Q: The target is a TNase-like domain-containing protein from Bacteria candidate phyla.

Its sequence is: MVSLVRYATPLLLLAVVASTWAAERPAHPALDGTVVRVVDGDTIVVRIGARVERVRYIGVNTPEVHHPTRGEEPGGREASEVNRQLVEGRRVRLELDLQERDRYRRLLAYVWVGELMVNAELVGRGYAQVMTVPPNVRYQELFLKLQREARDAGRGLWKRA

The starting minibinder is: MTKEELKEQLRKAIANKDDEALDALADVINDDPEFDGGRVELIVIIADAQFPIVPPEEAFERIEKALS

Predicted structure:
């Protein structure tokens, strides 16, 4: 499997030192790709070598943006725009968990841009809610902590709730 | 599958909002070298057709309710 060392090779350099300590646990599978489309706040399309994968963010859920008959859920456009600013056109590292695909054959991932985990960032900014689906629970505790902080601070969508 | 067959099946699945067919067609597109040249755009078309309309979690809830 691809280790965290590979994701530390960008010019964000100082994370390389920490990669040896991360090896205490087995590395989860990871894939490198380029984001070619942001669909909404928790779904992107990524080119990975010859394959093009629909990728669903593990552990989080954002409001729906566009529906021809139901319209937009409150905050869906904002969440989608934040996601776009974080990932559009960028190289990403897709960290997989125990269940690698959902029943719709989408790739399930924690998505990294350099040292930034996009799933966590969306929760911490208040644009995604935690949605844990076993067995993919590796960062559940982190996401719950970030959600509490975002809610207590009135960030993002929490300032209107 | 030929390109003409793929076009017809995509059109039908999109018109009918048939996500299961779209999911299967995404696999066909990724698995067949015939579609390498258009793979990115075809998968983006599928993703755009599926997710701006109904998130998978909501579709699952609707299916569960309909079968209860």
């Amino acid at each position: 499997m691809v280790s965290l060392v590979r994701y530390a090779t960008p010019l964000l350099l100082l994370a390389v030192v920490a990669s040896t300590w991360a090896a205490e646990r087995p590395a989860h599978p990871a894939l490198d790709g380029t984001v070619v489309r942001v669909v909404d706040g928790d779904t992107i399309v990524v080119r990975i070598g010859a394959r093009v994968e629909r990728v669903r963010y593990i552990g989080v859920n954002t409001p729906e943006v566009h529906h021809p008959t139901r319209g937009e859920e409150p905050g869906g456009r904002e969440a989608s725009e934040v996601n776009r600013q974080l990932v559009e056109g960028r190289r990403v590292r897709l960290e997989l968990d125990l269940q690698e695909r959902d029943r719709y054959r989408r790739l399930l991932a924690y998505v990294w841009v350099g040292e930034l985990m996009v799933n966590a960032e969306l929760v911490g900014r208040g644009y995604a809610q935690v949605m844990t689906v076993p067995p993919n629970v590796r960062y559940q505790e982190l996401f719950l902590k970030l959600q509490r902080e975002a809610r207590d601070a009135g960030r993002g969508l929490w300032k209107r709730a | 599958m030929t390109k003409e067959e793929l076009k017809e099946q995509l059109r039908k699945a999109i018109a009918n909002k048939d996500d299961e067919a779209l999911d299967a067609l995404a696999d066909v597109i990724n698995d067949d070298p015939e579609f390498d040249g258009g793979r990115v755009e075809l998968i983006v078309i599928i993703a755009d057709a599926q997710f701006p309309i109904v998130p998978p979690e909501e579709a699952f809830e609707r299916i569960e309710k309909a079968l209860s």

A: Every structure and outcome here is a computed prediction, with no experimental confirmation.

Q: Consider D31R. In the binder's second helix, D31 forms a salt bridge with target R51. Does the change raise, lower, or preserve predicted binding?

A: It lowers predicted binding, and the mutant has no reliable bound pose. An arginine here would face another arginine, probably turning attraction into repulsion. The starting design remains the baseline.

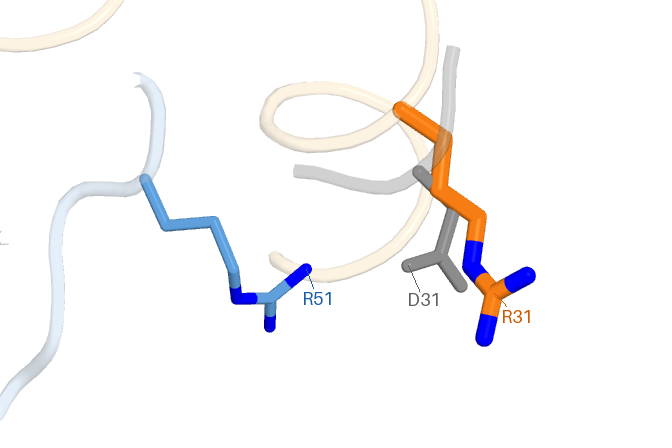
D31R is shown near target R51, with the old side chain in gray, the new one in orange and target residues in blue. The close-ups each come from a single predicted structure, whose polar contacts are dashed; only those that persist from model to model count as bonds in the text.

Q: I43, in the binder's third helix, rests against target V52. Would you tag I43M as better, worse or a tie?

A: The prediction is a tie. Methionine rests against the same valine, and as a flexible hydrophobic residue of similar size it can probably fill much the same space. The baseline keeps isoleucine.

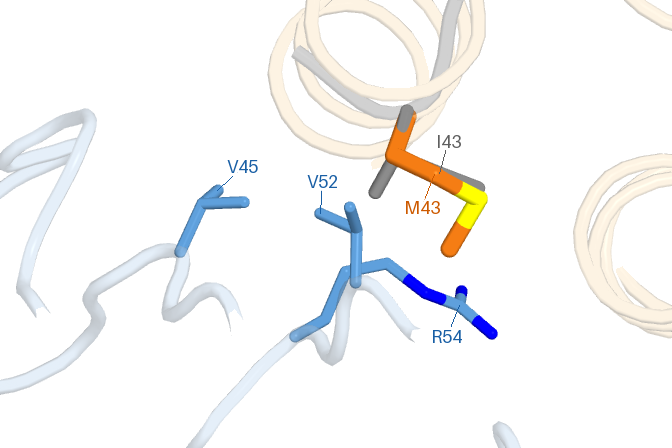
I43M is shown with target V45, V52 and R54.

Q: E57, in the binder's fourth helix, has no lasting contact with the target. Is E57Q predicted to bind less well than the baseline?

A: No, comparable binding is predicted. Glutamine makes no lasting contact either, so the charge here seems to matter little. The change is not kept.

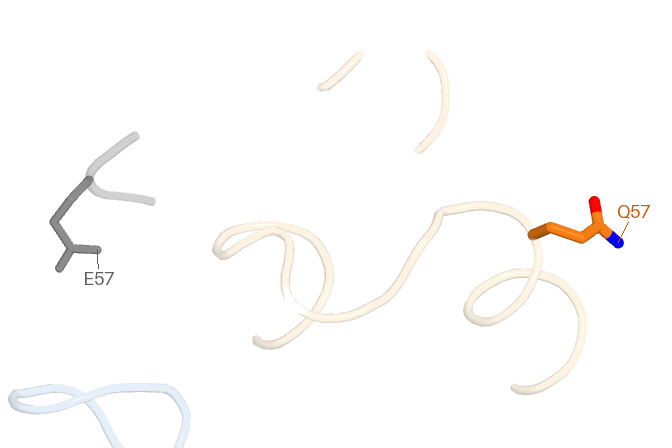
E57Q is shown with the old binder laid onto the new pose and no target residue near enough to draw.

Q: Its neighbor P56 also makes no consistent target contact. So if I introduce P56D, does predicted binding go down?

A: No, it holds steady in the prediction. The aspartate also stays clear of the target, and this part of the helix appears to accept either residue. P56 stays.

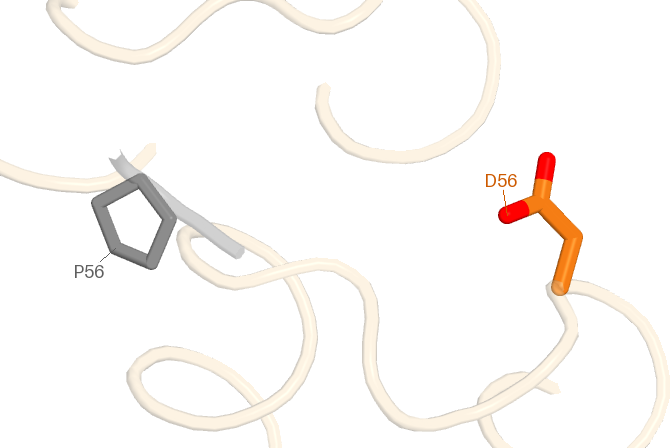
P56D is shown with the old binder laid onto the new pose, with no target residue close enough to appear.

Q: F51, in the binder's third helix, lies against target V39 and T43. Would F51H hurt the binder's modelled grip?

A: No, it is predicted to improve it. Histidine still lies against V39 and adds a hydrogen bond to target D40, while elsewhere binder V40 loses contact with target V52. A ring that can both pack and donate a hydrogen bond probably suits this partly polar patch better than a purely hydrophobic one. F51H joins the baseline.

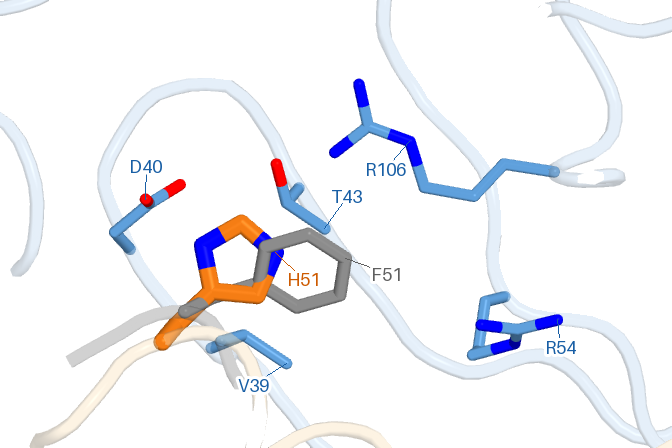
F51H is shown among target V39, D40, T43, R54 and R106.

Q: Binder D48, on the same helix, makes a salt bridge with target R37. Is D48N expected to let the binder engage more strongly?

A: No, less strongly, according to the prediction. The neutral asparagine loses the bridge and only grazes target V39. Binder E41 pairs with R37 instead, but binder H51 loses its hydrogen bond to target D40. The charge at 48 may therefore help seat this end of the helix, and D48 stays.

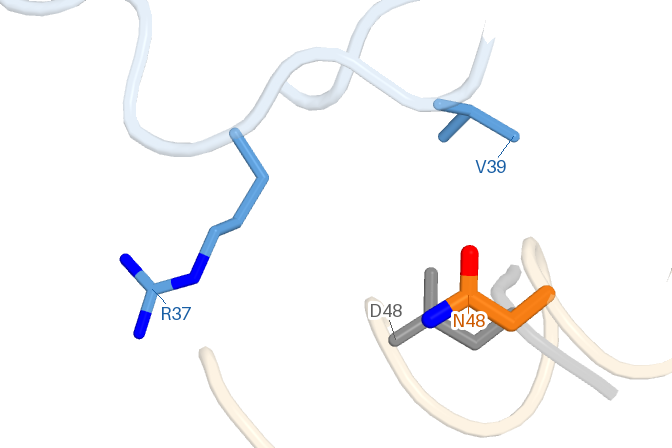
D48N is shown with target R37 and V39.

Q: Consider D23E. In the binder's second helix, D23 forms a salt bridge with target R54 and sits against target Y104 and R105. Does computed binding rise, fall or hold?

A: Predicted binding falls. Glutamate keeps the contacts with Y104 and R105 but loses the bridge to R54. The charge is the same, so the extra methylene probably carries the carboxylate out of position. The baseline keeps aspartate.

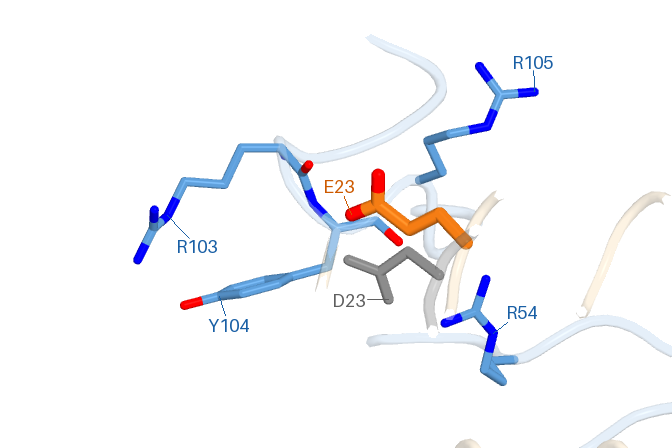
D23E is shown beside target R54, R103, Y104 and R105.

Q: Back to binder I43, which leans on target V52. Is I43Y better, worse or a tie?

A: Far worse in the prediction, with no dependable pose for the complex. Since methionine is tolerated here, the likely trouble is that tyrosine's rigid ring and polar hydroxyl do not fit a space suited to an aliphatic side chain. I43 stays.

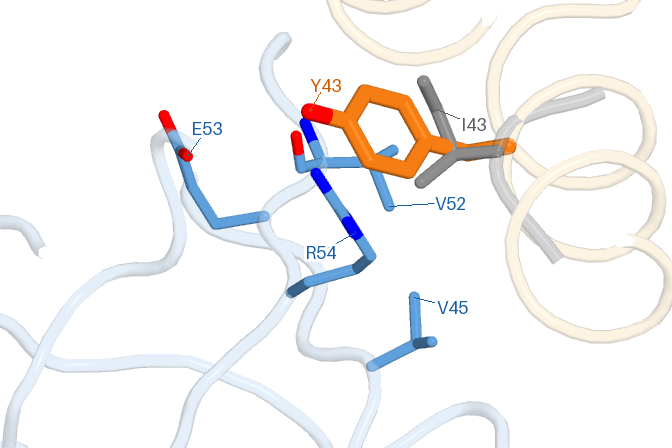
I43Y is shown with target V45, V52, E53 and R54.

Q: P52, in the loop after the binder's third helix, rests on target H66. Would P52R be predicted to bind less well than the baseline?

A: No, much better binding is predicted. Yet the arginine only brushes H66, so the contacts do not explain the gain. One possibility is that removing proline's backbone constraint lets the loop settle more favorably. The baseline now carries F51H+P52R.

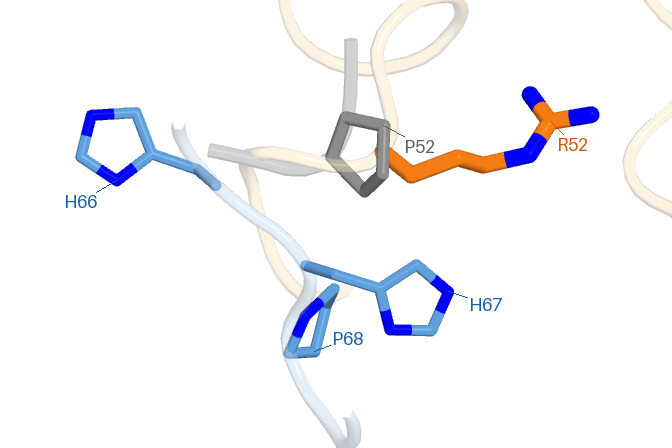
P52R is shown near target H66, H67 and P68.

Q: Binder R39, in the third helix, hydrogen-bonds to the backbone of target A50 and lies against target V52. If I introduce R39F, does modelled binding go down?

A: Yes, predicted binding drops sharply. Phenylalanine contacts both A50 and V52, but its side chain cannot donate a hydrogen bond. Arginine probably does two jobs here, packing with its long stem and anchoring with its polar tip, so it stays.

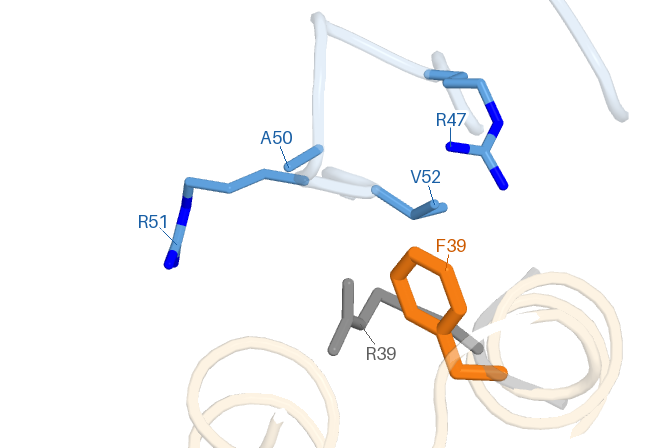
R39F is shown with target R47, A50, R51 and V52.

Q: The binder's new R52 makes only glancing contact with target H66. Would R52K be expected to hurt the grip?

A: No, binding is predicted to hold steady. Lysine lies against target P68 instead, which suggests that nothing specific to arginine's tip is needed. The baseline keeps R52.

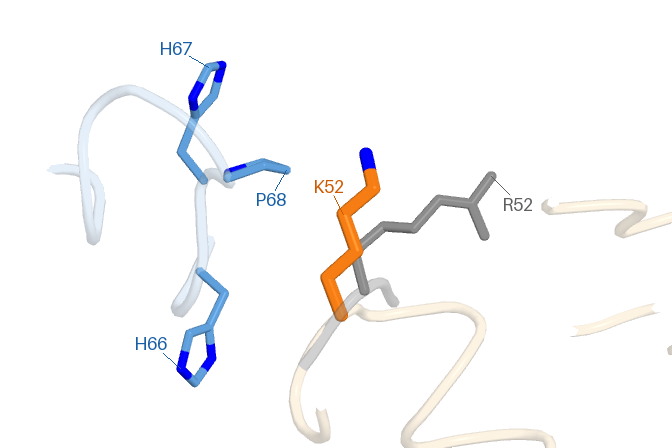
R52K is shown near target H66, H67 and P68.

Q: In the binder's third helix, V40 contacts target V36, and V44 contacts target R37 and V45. Is V40E+V44T predicted to engage the target more strongly?

A: No, the prediction is much weaker engagement. E40 gains a salt bridge with target R47 and touches target V52 in place of V36, while T44 keeps R37 but loses V45. Polar groups against the valines of the target's strands probably cost more than the bridge repays, though the loss cannot be assigned to either change alone. Neither is kept.

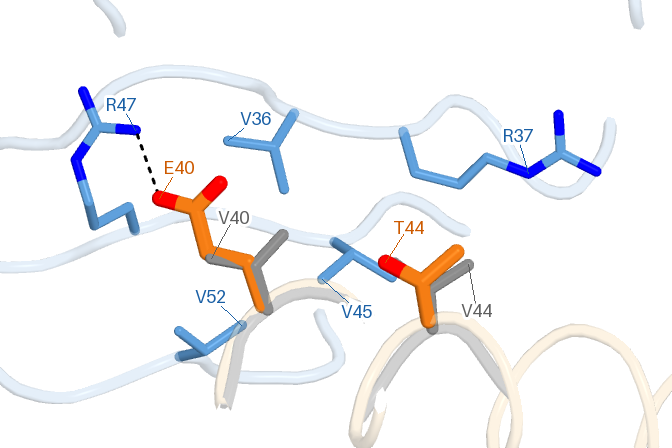
V40E+V44T is shown with target V36, R37, V45, R47 and V52.

Q: Consider D23E again, now with P52R in the baseline. Binder D23 still bridges to target R54 and contacts target Y104 and R105. Is computed binding raised, lowered or preserved?

A: It is predicted to be lowered. Glutamate again misses R54, and this time retains only the contact with Y104. The repeat supports the idea that reach matters here as well as charge. D23 stays.

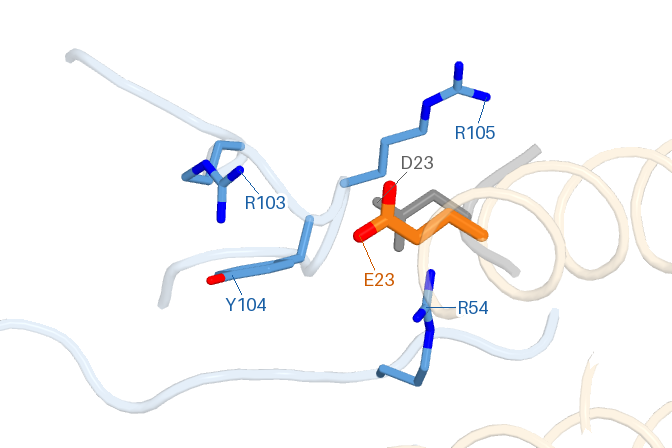
D23E is shown with target R54, R103, Y104 and R105.

Q: Binder V44 sits against target R37 and V45, and I53, in the binder's loop, sits against target H66. How would you tag V44I+I53L: better, worse or a tie?

A: Better, by the prediction. I44 now lies against target V36 and R37, and L53 against target V39. Both remain hydrophobic, and the added bulk at 44 or the different branching at 53 may fit the target's strands more closely. Neither change appears alone, so the gain belongs to the pair, and both enter the baseline.

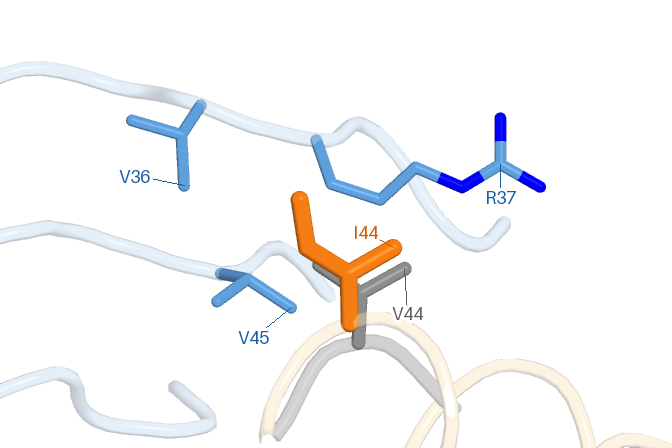
V44I is shown with target V36, R37 and V45.

Q: Binder R52 still just grazes target H66. Is weaker binding predicted for R52T?

A: No, similar binding is expected. Threonine also grazes H66, despite being short and uncharged. With arginine, lysine and threonine all comparable, the earlier gain probably comes from losing proline rather than adding a positive charge. R52 stays.

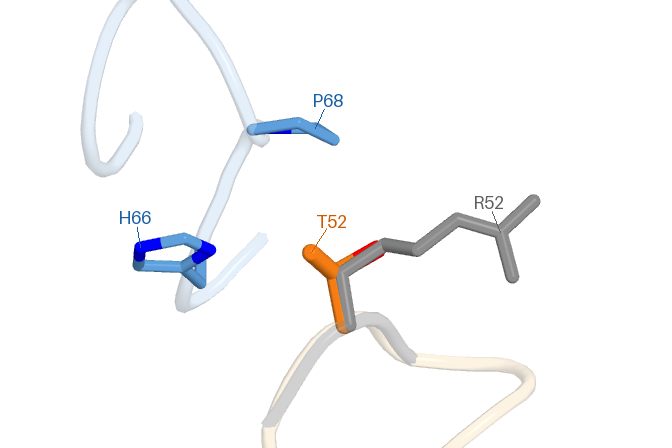
R52T is shown near target H66 and P68.

Q: Binder D23 pairs with target R54 and contacts target Y104 and R105, while A47, in the binder's third helix, also rests against R54. If I introduce D23Q+A47P, does predicted binding go down?

A: Yes, it drops steeply in the prediction, and no trustworthy pose emerges. Glutamine removes the charge that pairs with R54, and proline may distort a helix that carries much of the interface. Either could be responsible, and the baseline takes neither.

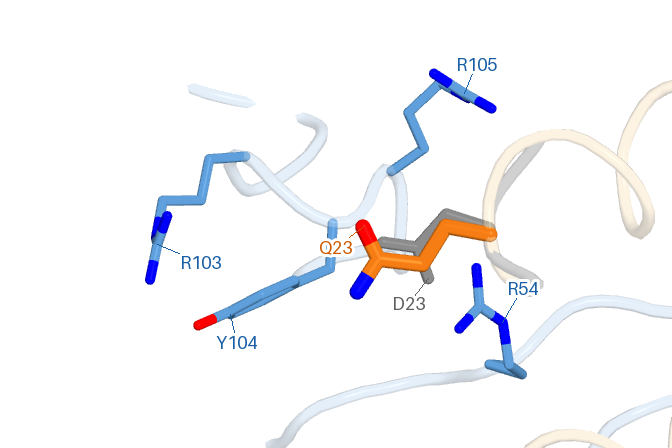
D23Q is shown with target R54, R103, Y104 and R105.

Q: Binder H51 lies against target V39 and T43 and hydrogen-bonds to target D40, and binder D23 has the same partners as before. Would D23E+H51N hurt the modelled grip?

A: Yes, it is predicted to weaken binding greatly. E23 touches only target Y104, and N51 keeps V39 but loses T43 and the bond to D40. D23E alone causes a smaller loss on earlier baselines, so H51N probably adds to it, perhaps because asparagine lacks the ring's reach and surface. That change is not isolated, however, and the baseline is unchanged.

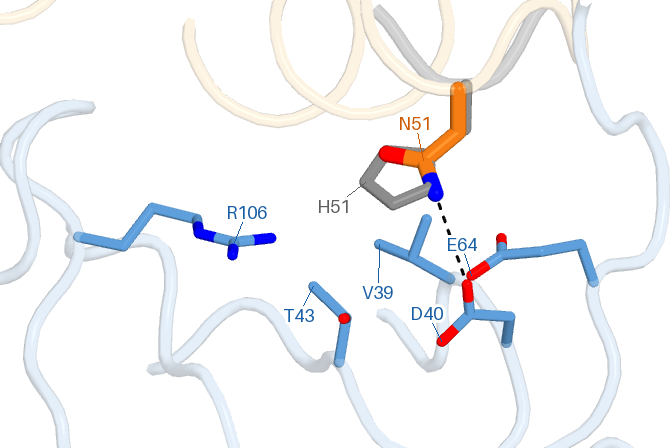
H51N is shown among target V39, D40, T43, E64 and R106.

Q: N30, in the binder's second helix, rests on target R51 and hydrogen-bonds to the backbone of target V52. Binder L53 contacts target V39. Is N30R+L53Y expected to engage the target more strongly?

A: No, far less strongly in the prediction, which gives no reliable pose. Arginine may disrupt the backbone bond and repel target R51, and tyrosine may be too bulky beside V39. Their effects cannot be separated, and neither is kept.

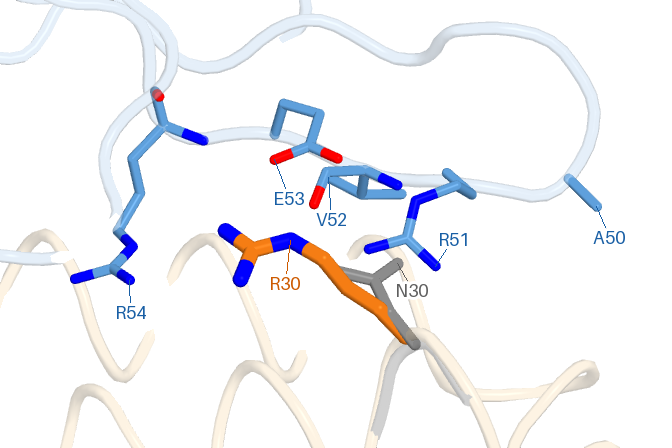
N30R is shown near target A50, R51, V52, E53 and R54, with the mutant laid onto the earlier design's pose.

Q: Which design comes out best overall?

A: The one carrying V44I+F51H+P52R+I53L. It is predicted to bind far better than the start, and its interface is modelled with confidence.

Its sequence is: MTKEELKEQLRKAIANKDDEALDALADVINDDPEFDGGRVELIIIIADAQHRLVPPEEAFERIEKALS

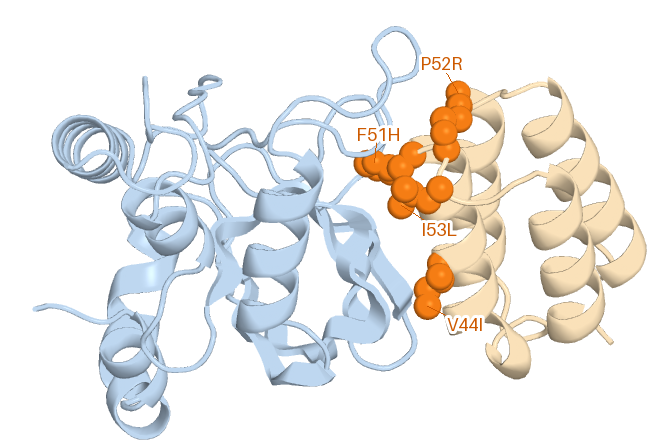
The whole final complex is shown with the target in pale blue, the binder in pale orange and the side chains that differ from the start as orange spheres.

Q: What does this target want from a binder?

A: The predictions favor acidic side chains facing its arginines: binder D23, D31 and D48 with target R54, R51 and R37, respectively. At 23, the short reach of aspartate appears to matter too. Binder D27 pairs with target R105, although no mutant tests it.

Against the valines of the target's strands, they favor aliphatic residues: valine at binder position 40, isoleucine or methionine at 43, and I44 together with L53. Hydrogen bonds complete the site, from binder H51 to target D40 and from binder R39 and N30 to the target's backbone. Binder A47 and Q50 also meet target R54, but neither is changed on its own. Position 52 accepts arginine, lysine or threonine, and the changes at 56 and 57 make little difference.

The predictions argue against reversing the charge at 31, neutralizing it at 48, lengthening the acid at 23, placing tyrosine at 43 or phenylalanine at 39, making 40 and 44 polar together, and leaving proline at 52.